# Designing a minibinder for a DUF4325 protein

How can a small protein grip a surface where oily side chains, which favor burial, lie among charged and polar ones that need water or a partner? That is the problem posed by a largely helical site on our target, the DUF4325 domain-containing protein of Methanimicrococcus sp. Hf6.

Target sequence: MIIKATNHFKTGYSVEDSDILSNLIDSALANGEEKIIIDFTGIVDYCPAFFRFALTHRLEDMTREKYDERFRLIGLSELGKGAYKLTYDNMVSHYSLSPKARRELEKKLEELVQEYLY

Starting binder, 68 residues: MTEKEKKIKEKLEKWLDGLNYKELKYIYNIASNGEPVPEVDSIEELKDKALDEALKYAIEKKAEEEKQ

This is the structural model for those sequences.
């Protein structure tokens, strides 16, 4: 399945446009699509958060290998490629720890911050 | 830097000294509200960057509390 970005949204940076793309992807997945190609040709404005909200957050719920099989982005500018790589690498790193390990780190950080607040 | 800020920095540093690469990257990401983890040449460099972000996170939380 191919999603042509310019048929649906205008930018790779607004929250509104990220929600549009996220909903298109959710619909494709609900229809049983095994491979989703997103064509960004014609989109010029990008930020990493756009990709996080629309796409790379899904690395929480699937393996990197499954993610890489399912999603392919084409037509990105060099800026778009950089923004996507940044969030992809970040989210891969973010979900590399177990949920228990993540919770323990968060708990300790909040404990230390709470001591400072007083 | 205030004495209270020096104290939290020392406590954060002591804690972060015991973390591995994966854990330090996670703390950096949490404290920076999702900013990309920078490329680093050593665990010491990553620790220093994570410490800076964690300290900024604590200071921002205190400022938010004082506004309420």
């Amino acid at each position: 399945m191919i999603i042509k970005a310019t048929n649906h949204f205008k930018t790779g940076y607004s929250v509104e446009d990220s929600d549009i793309l996220s909903n298109l992807i959710d619909s494709a997945l609900a229809n049983g699509e095994e491979k989703i190609i997103i064509d960004f040709t014609g989109i010029v404005d990008y930020c990493p958060a756009f990709f996080r909200f629309a796409l790379t957050h899904r690395l929480e719920d699937m393996t990197r290998e499954k993610y890489d099989e399912r999603f392919r982005l084409i037509g990105l500018s060099e800026l778009g490629k950089g923004a996507y790589k940044l969030t992809y690498d970040n989210m891969v790193s973010h979900y590399s720890l177990s949920p228990k390990a993540r919770r323990e780190l968060e708990k300790k950080l909040e404990e230390l911050v709470q001591e400072y607040l007083y | 830097m205030t004495e209270k800020e020096k104290k939290i920095k020392e406590k954060l540093e002591k804690w972060l000294d015991g973390l591995n690469y994966k854990e330090l990257k996670y703390i950096y990401n949490i404290a920076s509200n999702g900013e990309p983890v920078p490329e680093v040449d050593s665990i010491e460099e990553l620790k220093d960057k994570a410490l800076d972000e964690a300290l900024k996170y604590a200071i921002e939380k205190k400022a938010e509390e004082e506004k309420q």

All structures and binding effects here are predicted by computation, not measured. Each trial mutates the best design so far and is compared with it.

## Trial 1: K22→E and Y26→F

Problem: What happens when binder helix 2 takes K22→E and Y26→F?

Solution: The pair is predicted to be neutral. F26 loses tyrosine's hydrogen bond to target E106 but still lies against target H94, L97, R102, L105 and E106, suggesting that the ring matters more than the hydroxyl. E22 hydrogen-bonds to target S96. We keep the starting design.

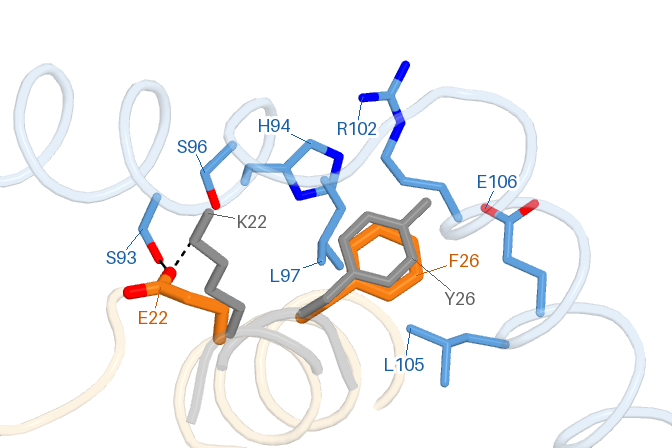
Y26→F and K22→E, with old side chains gray, new ones orange, and target residues including H94, S96 and E106 blue. In every panel, a dashed line is a polar contact in that particular model; a bond that most other predictions lack is treated as absent in the text.

## Trial 2: L19→Y and Y26→D

Problem: What if L19→Y adds a ring to a loop while Y26→D removes one from helix 2?

Solution: Predicted affinity decreases, and no reliable binding pose emerges. Both original residues touch target L105. A short, negative aspartate probably suits neither that leucine nor nearby target E106, though L19→Y may share the blame.

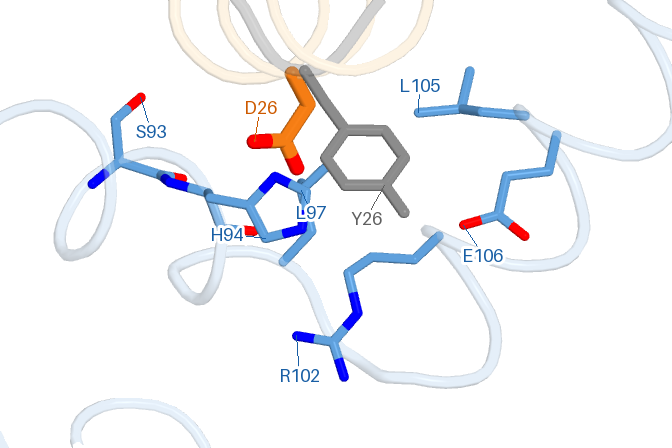
Y26→D, overlaid on the earlier pose, near target L105 and E106.

## Trial 3: E5→Q and E35→Q

Problem: Does removing negative charge through E5→Q and E35→Q matter?

Solution: The change is predicted to be harmless. In helix 1, the similarly sized Q5 preserves packing against target Y116, while loop position 35 loses only a glancing contact with target N90.

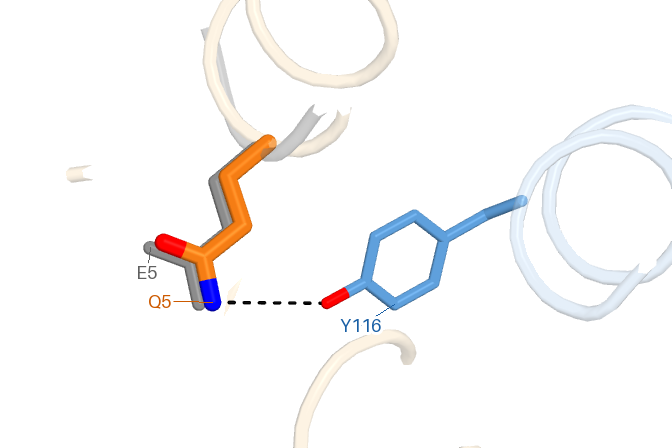
E5→Q beside target Y116, with the old binder overlaid on the new pose.

## Trial 4: W15→F and K62→M

Problem: How do W15→F in helix 1 and K62→M in helix 3 fare?

Solution: They are predicted to be deleterious, and the binder's placement becomes uncertain. W15 spans target L105, K108, L109 and L112, a patch that a smaller ring may cover poorly. However, K62 contacts target Y116 and L117, so either mutation could be responsible.

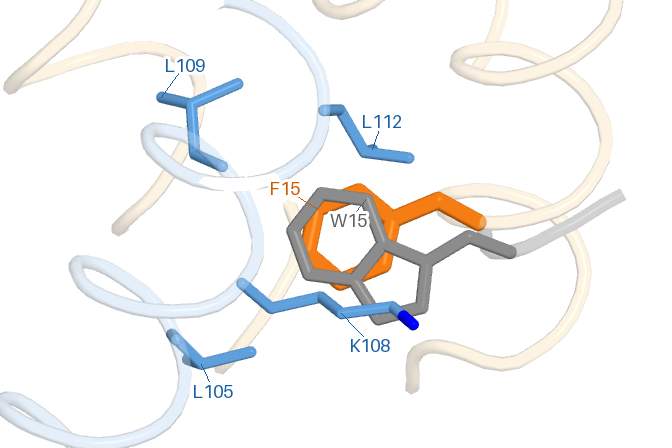
W15→F among target L105, K108, L109 and L112.

## Trial 5: E5→D and A54→K

Problem: What follows from shortening one side chain, E5→D, and lengthening another, A54→K?

Solution: The pair is predicted to be harmful, with no dependable pose to inspect. Aspartate may reach target Y116 less well than glutamate. In helix 3, A54 grazes target L109, where lysine could bring unwelcome bulk and charge.

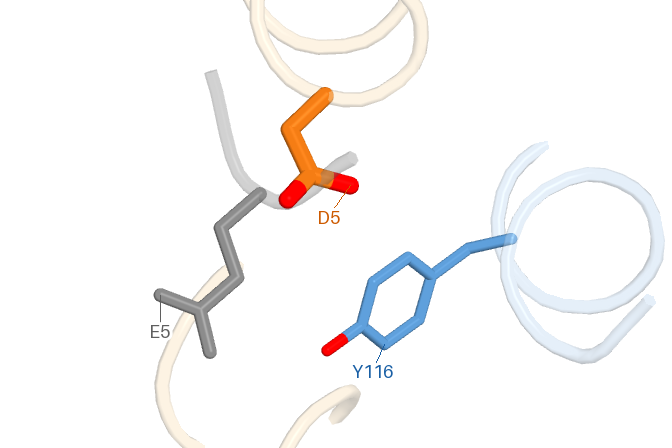
E5→D, overlaid on the earlier pose, beside target Y116.

## Trial 6: E5→I and K25→H

Problem: What about a nonpolar replacement, E5→I, alongside K25→H in helix 2?

Solution: Predicted affinity holds about steady. I5 still rests on target Y116, so that contact apparently needs no charge. H25 packs against target N90 and S93, whereas lysine only brushes the serine, yet no net benefit follows.

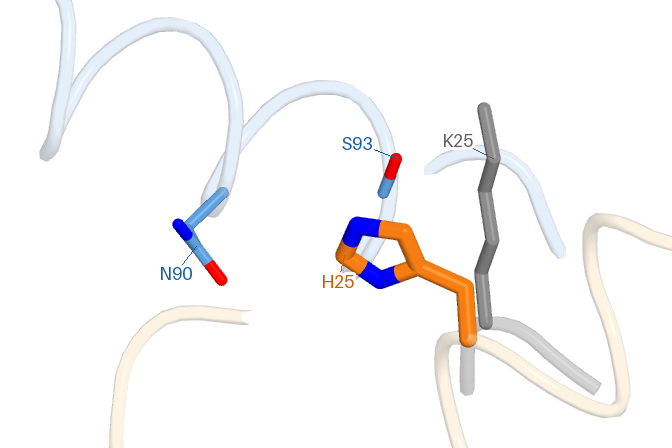
K25→H beside target N90 and S93.

## Trial 7: K25→N and Y57→M

Problem: How does the binder respond to K25→N with Y57→M in helix 3?

Solution: These mutations are predicted to be neutral. N25 remains at the fringe of target S93. M57 keeps the contact with target L109 but loses target V113, which binder A58 now touches, perhaps compensating. The starting design still stands.

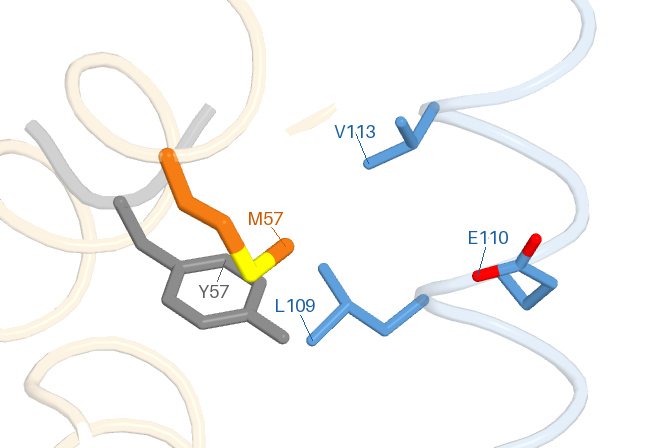
Y57→M near target L109, E110 and V113.

## Trial 8: N33→D and A58→L

Problem: What do N33→D in a loop and A58→L in helix 3 do?

Solution: Predicted affinity increases. Alanine touches only target Y116, whereas leucine also reaches target V113, plausibly burying more nonpolar surface. Position 33, previously without a steady partner, now brings a negative charge within grazing distance of target R52. Their contributions cannot be separated, and both mutations are carried forward.

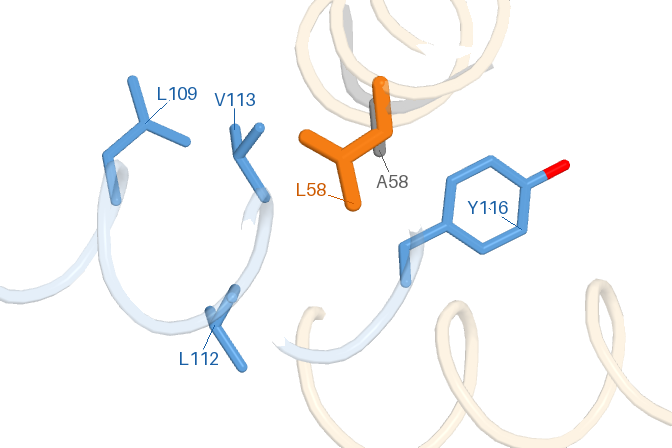
A58→L among target L109, L112, V113 and Y116.

## Trial 9: L12→I and Y26→D

Problem: On this new background, what comes of L12→I in helix 1 with Y26→D?

Solution: Predicted affinity decreases sharply, and the pose is unresolved. Isoleucine's branching may disturb the fit of position 12 against target L112. Still, both variants carrying Y26→D fare poorly, which casts suspicion on losing that ring.

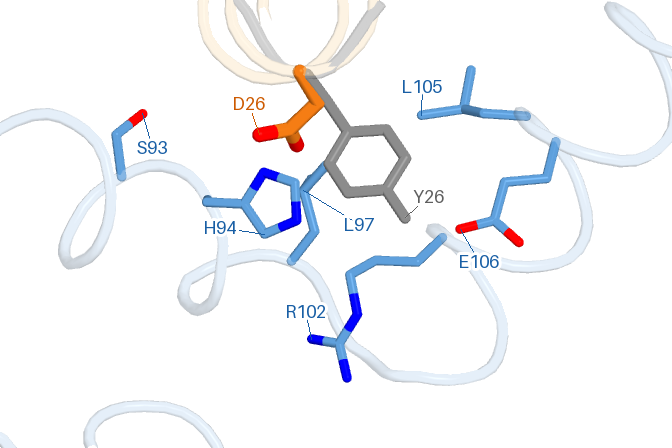
Y26→D, overlaid on the earlier pose, near target H94, L97 and E106.

## Trial 10: I8→M and D33→F

Problem: What should we expect from I8→M in helix 1 with D33→F?

Solution: The pair is predicted to be harmless. M8 adds target E115 to its contacts with target L112 and Y116, while binder L12 loses its hold on that leucine. F33 finds no steady partner, suggesting that aspartate's brush with target R52 is dispensable. Neither mutation is kept.

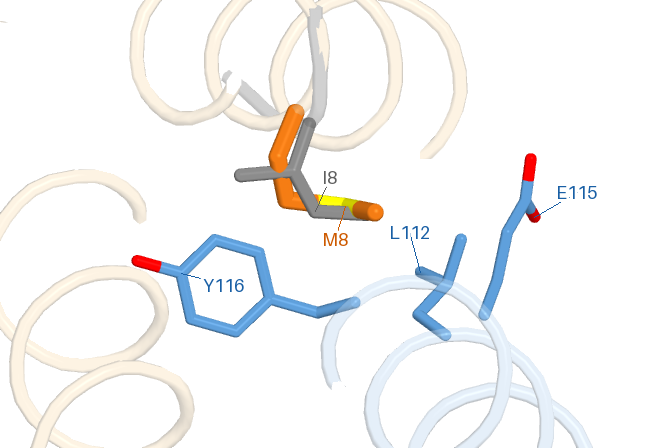
I8→M beside target L112, E115 and Y116.

## Trial 11: W15→L and G34→V

Problem: How do the aliphatic replacements W15→L and, in a loop, G34→V perform?

Solution: They are predicted to be strongly deleterious, leaving no trustworthy pose. Leucine probably cannot match tryptophan's broad cover of the target's leucines. Valine might also strain the loop where glycine skims target R52.

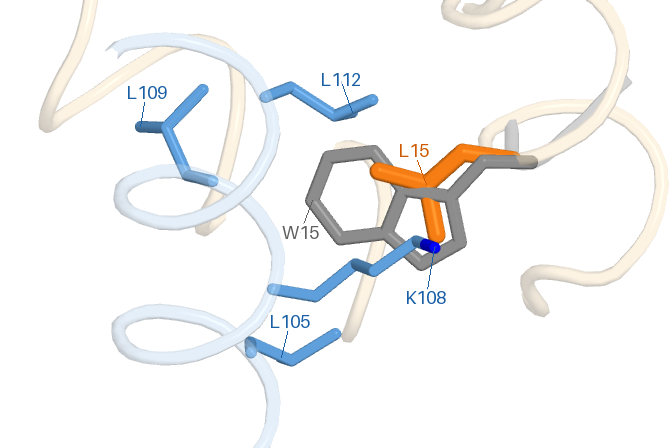
W15→L, overlaid on the earlier pose, among target L105, K108, L109 and L112.

## Trial 12: D33→E and P36→V

Problem: What results from changing that loop with D33→E and P36→V?

Solution: Predicted affinity is essentially unchanged. V36 retains proline's contacts with target P48 and L86 and adds target T87 and N90, while E33 loses touch with target R52. Extra contacts need not mean a better design, and this one is set aside.

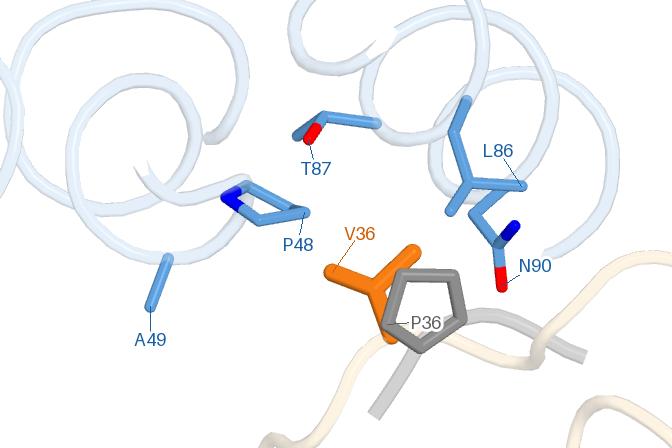
P36→V near target P48, L86, T87 and N90.

## Trial 13: V37→L and K61→N

Problem: What about V37→L in the loop with K61→N in helix 3?

Solution: The combination is predicted to be harmful, and its binding geometry is uncertain. Lysine's long chain rests on target V113, which the shorter, polar asparagine may not cover. V37 only skims target N90, but an effect of enlarging it cannot be excluded.

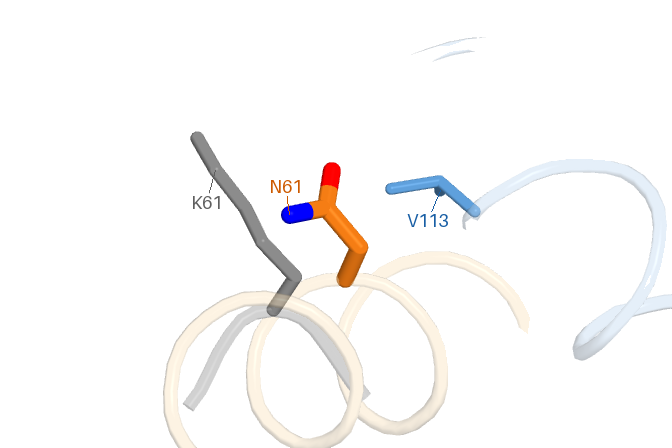
K61→N beside target V113.

## Trial 14: N29→M and G34→F

Problem: What happens with more hydrophobic bulk, from N29→M in helix 2 and G34→F?

Solution: Predicted affinity decreases. N29 packs against and hydrogen-bonds to target H94, whereas methionine merely brushes target S93. F34 settles on no target residue, so the lost polar bond seems to go uncompensated.

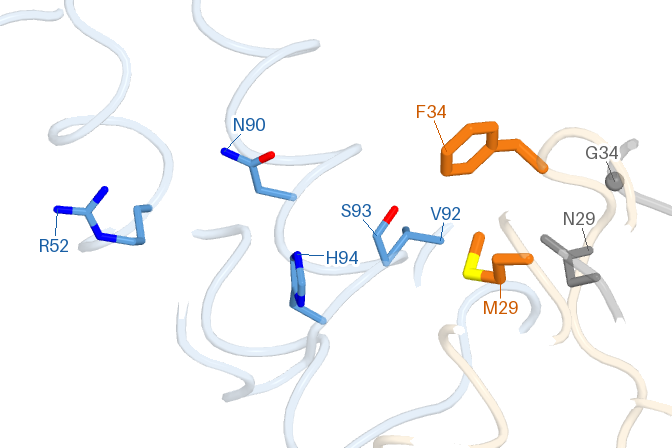
N29→M and G34→F with target R52, N90, S93 and H94.

## Trial 15: W15→R and L58→V

Problem: How does a new charge, W15→R, combine with a smaller side chain, L58→V?

Solution: The pair is predicted to be deleterious. R15 forms salt bridges with target E111 and E115 but abandons target L105 and L109. V58 keeps leucine's partners, while binder N29 loses its bond to target H94. The salt bridges apparently cannot repay these losses.

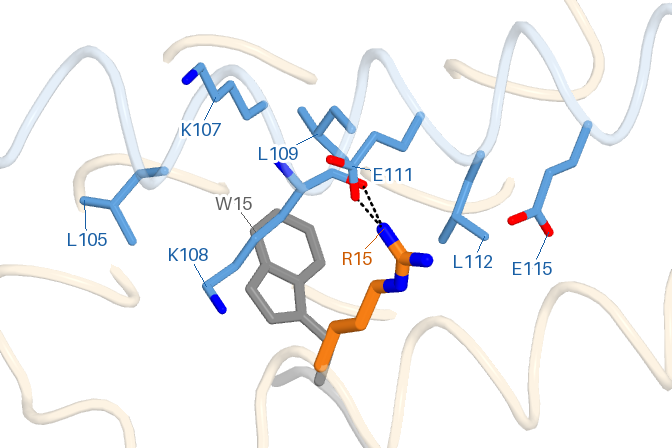
W15→R with target L105, L109, E111 and E115.

## Trial 16: K22→E and G34→F

Problem: What happens when two familiar mutations, K22→E and G34→F, come together?

Solution: They are predicted to be strongly beneficial. Where glycine hardly reaches target R52, F34 now nestles against target R52, M91 and H94. Binder N29 keeps its bond to target H94 and gains one to target N90, while E22, like the lysine it replaces, only grazes the surface.

The ring is the likelier contributor, although neither mutation is tested alone. Since it finds no partner alongside M29 in trial 14, its fit may depend on N29. Both mutations join the best design so far.

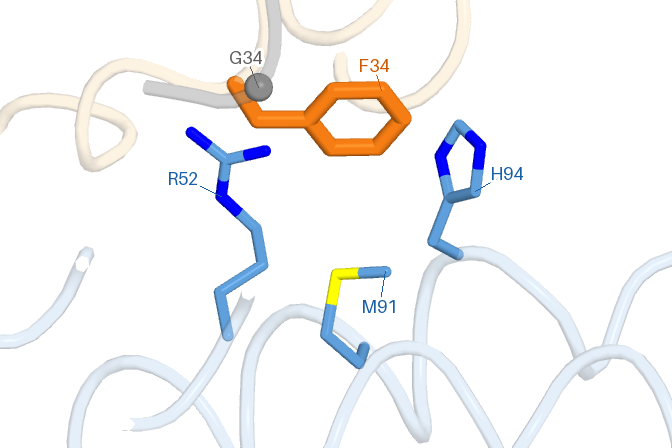
G34→F with target R52, M91 and H94.

## Trial 17: N29→Y and E65→A

Problem: What does another ring, N29→Y, do together with E65→A in helix 3?

Solution: Predicted affinity decreases. Y29 gives up the hydrogen bonds to target N90 and H94 and takes over target R52 and M91 from binder F34, suggesting that the rings compete. A65 still touches target L117.

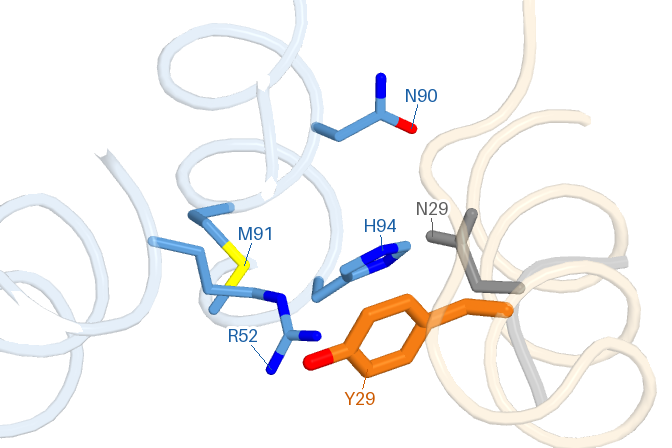
N29→Y among target R52, N90, M91 and H94.

## Trial 18: F34→Y and I59→V

Problem: Do the small changes F34→Y and, in helix 3, I59→V matter?

Solution: They are predicted to be harmful. Y34 keeps phenylalanine's partners, so its contacts offer no explanation. V59 nearly loses target Y116, and binder L58 loses target L112. Thinner packing may be responsible, as may the cost of burying the new hydroxyl.

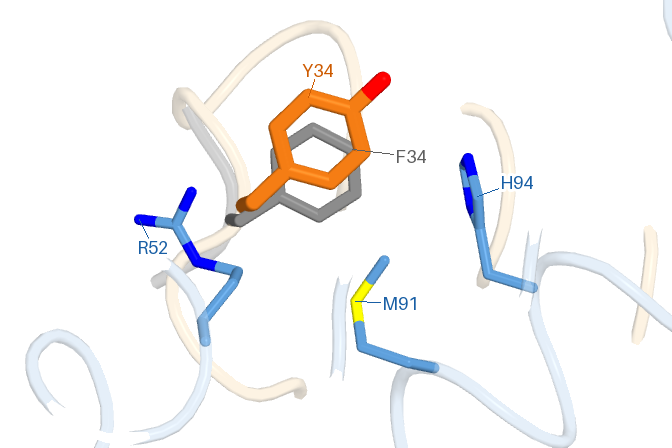
F34→Y beside target R52, M91 and H94.

## Trial 19: N29→F and K62→D

Problem: How does N29→F fare with the charge reversal K62→D?

Solution: Predicted affinity decreases greatly. F29 lies against target H94 and Y95 but cannot make asparagine's hydrogen bonds, and binder F34 loses target M91 and H94. D62 retains contact with target Y116 and L117, which points toward position 29 without clearing the charge reversal.

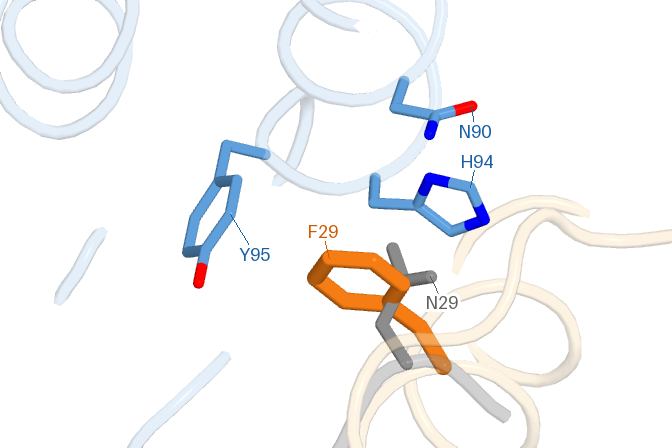
N29→F near target N90, H94 and Y95.

## What this target wants

The best design overall comes from trial 16. It carries K22→E, N33→D, G34→F and A58→L, and is predicted to bind far better than the start.

Final sequence: MTEKEKKIKEKLEKWLDGLNYEELKYIYNIASDFEPVPEVDSIEELKDKALDEALKYLIEKKAEEEKQ

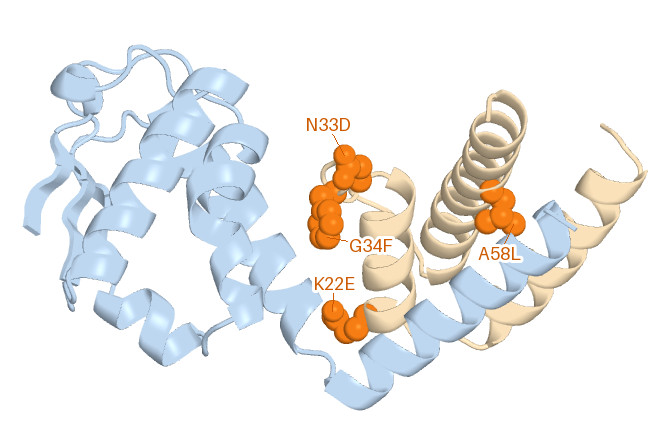
The final complex, with the target pale blue, the binder pale orange and side chains that differ from the start as orange spheres.

The predictions favor broad aromatic cover at two binder positions: tryptophan at 15, across target L105, L109 and L112, and tyrosine or phenylalanine at 26, among target H94, L97 and L105. Around target V113 and Y116, they favor nonpolar packing from binder L58 and I59 and the long chains of binder K61 and K62. Near target H94, they favor a small hydrogen-bonding residue, binder N29, beside a ring, binder F34, that reaches target R52 and M91.

Binder positions 25 and 33 appear tolerant. Because the mutations come in pairs, each preference is an inference, but the predictions argue against smaller or charged residues at 15, aspartate at 26, and bulky or hydrophobic replacements at 29.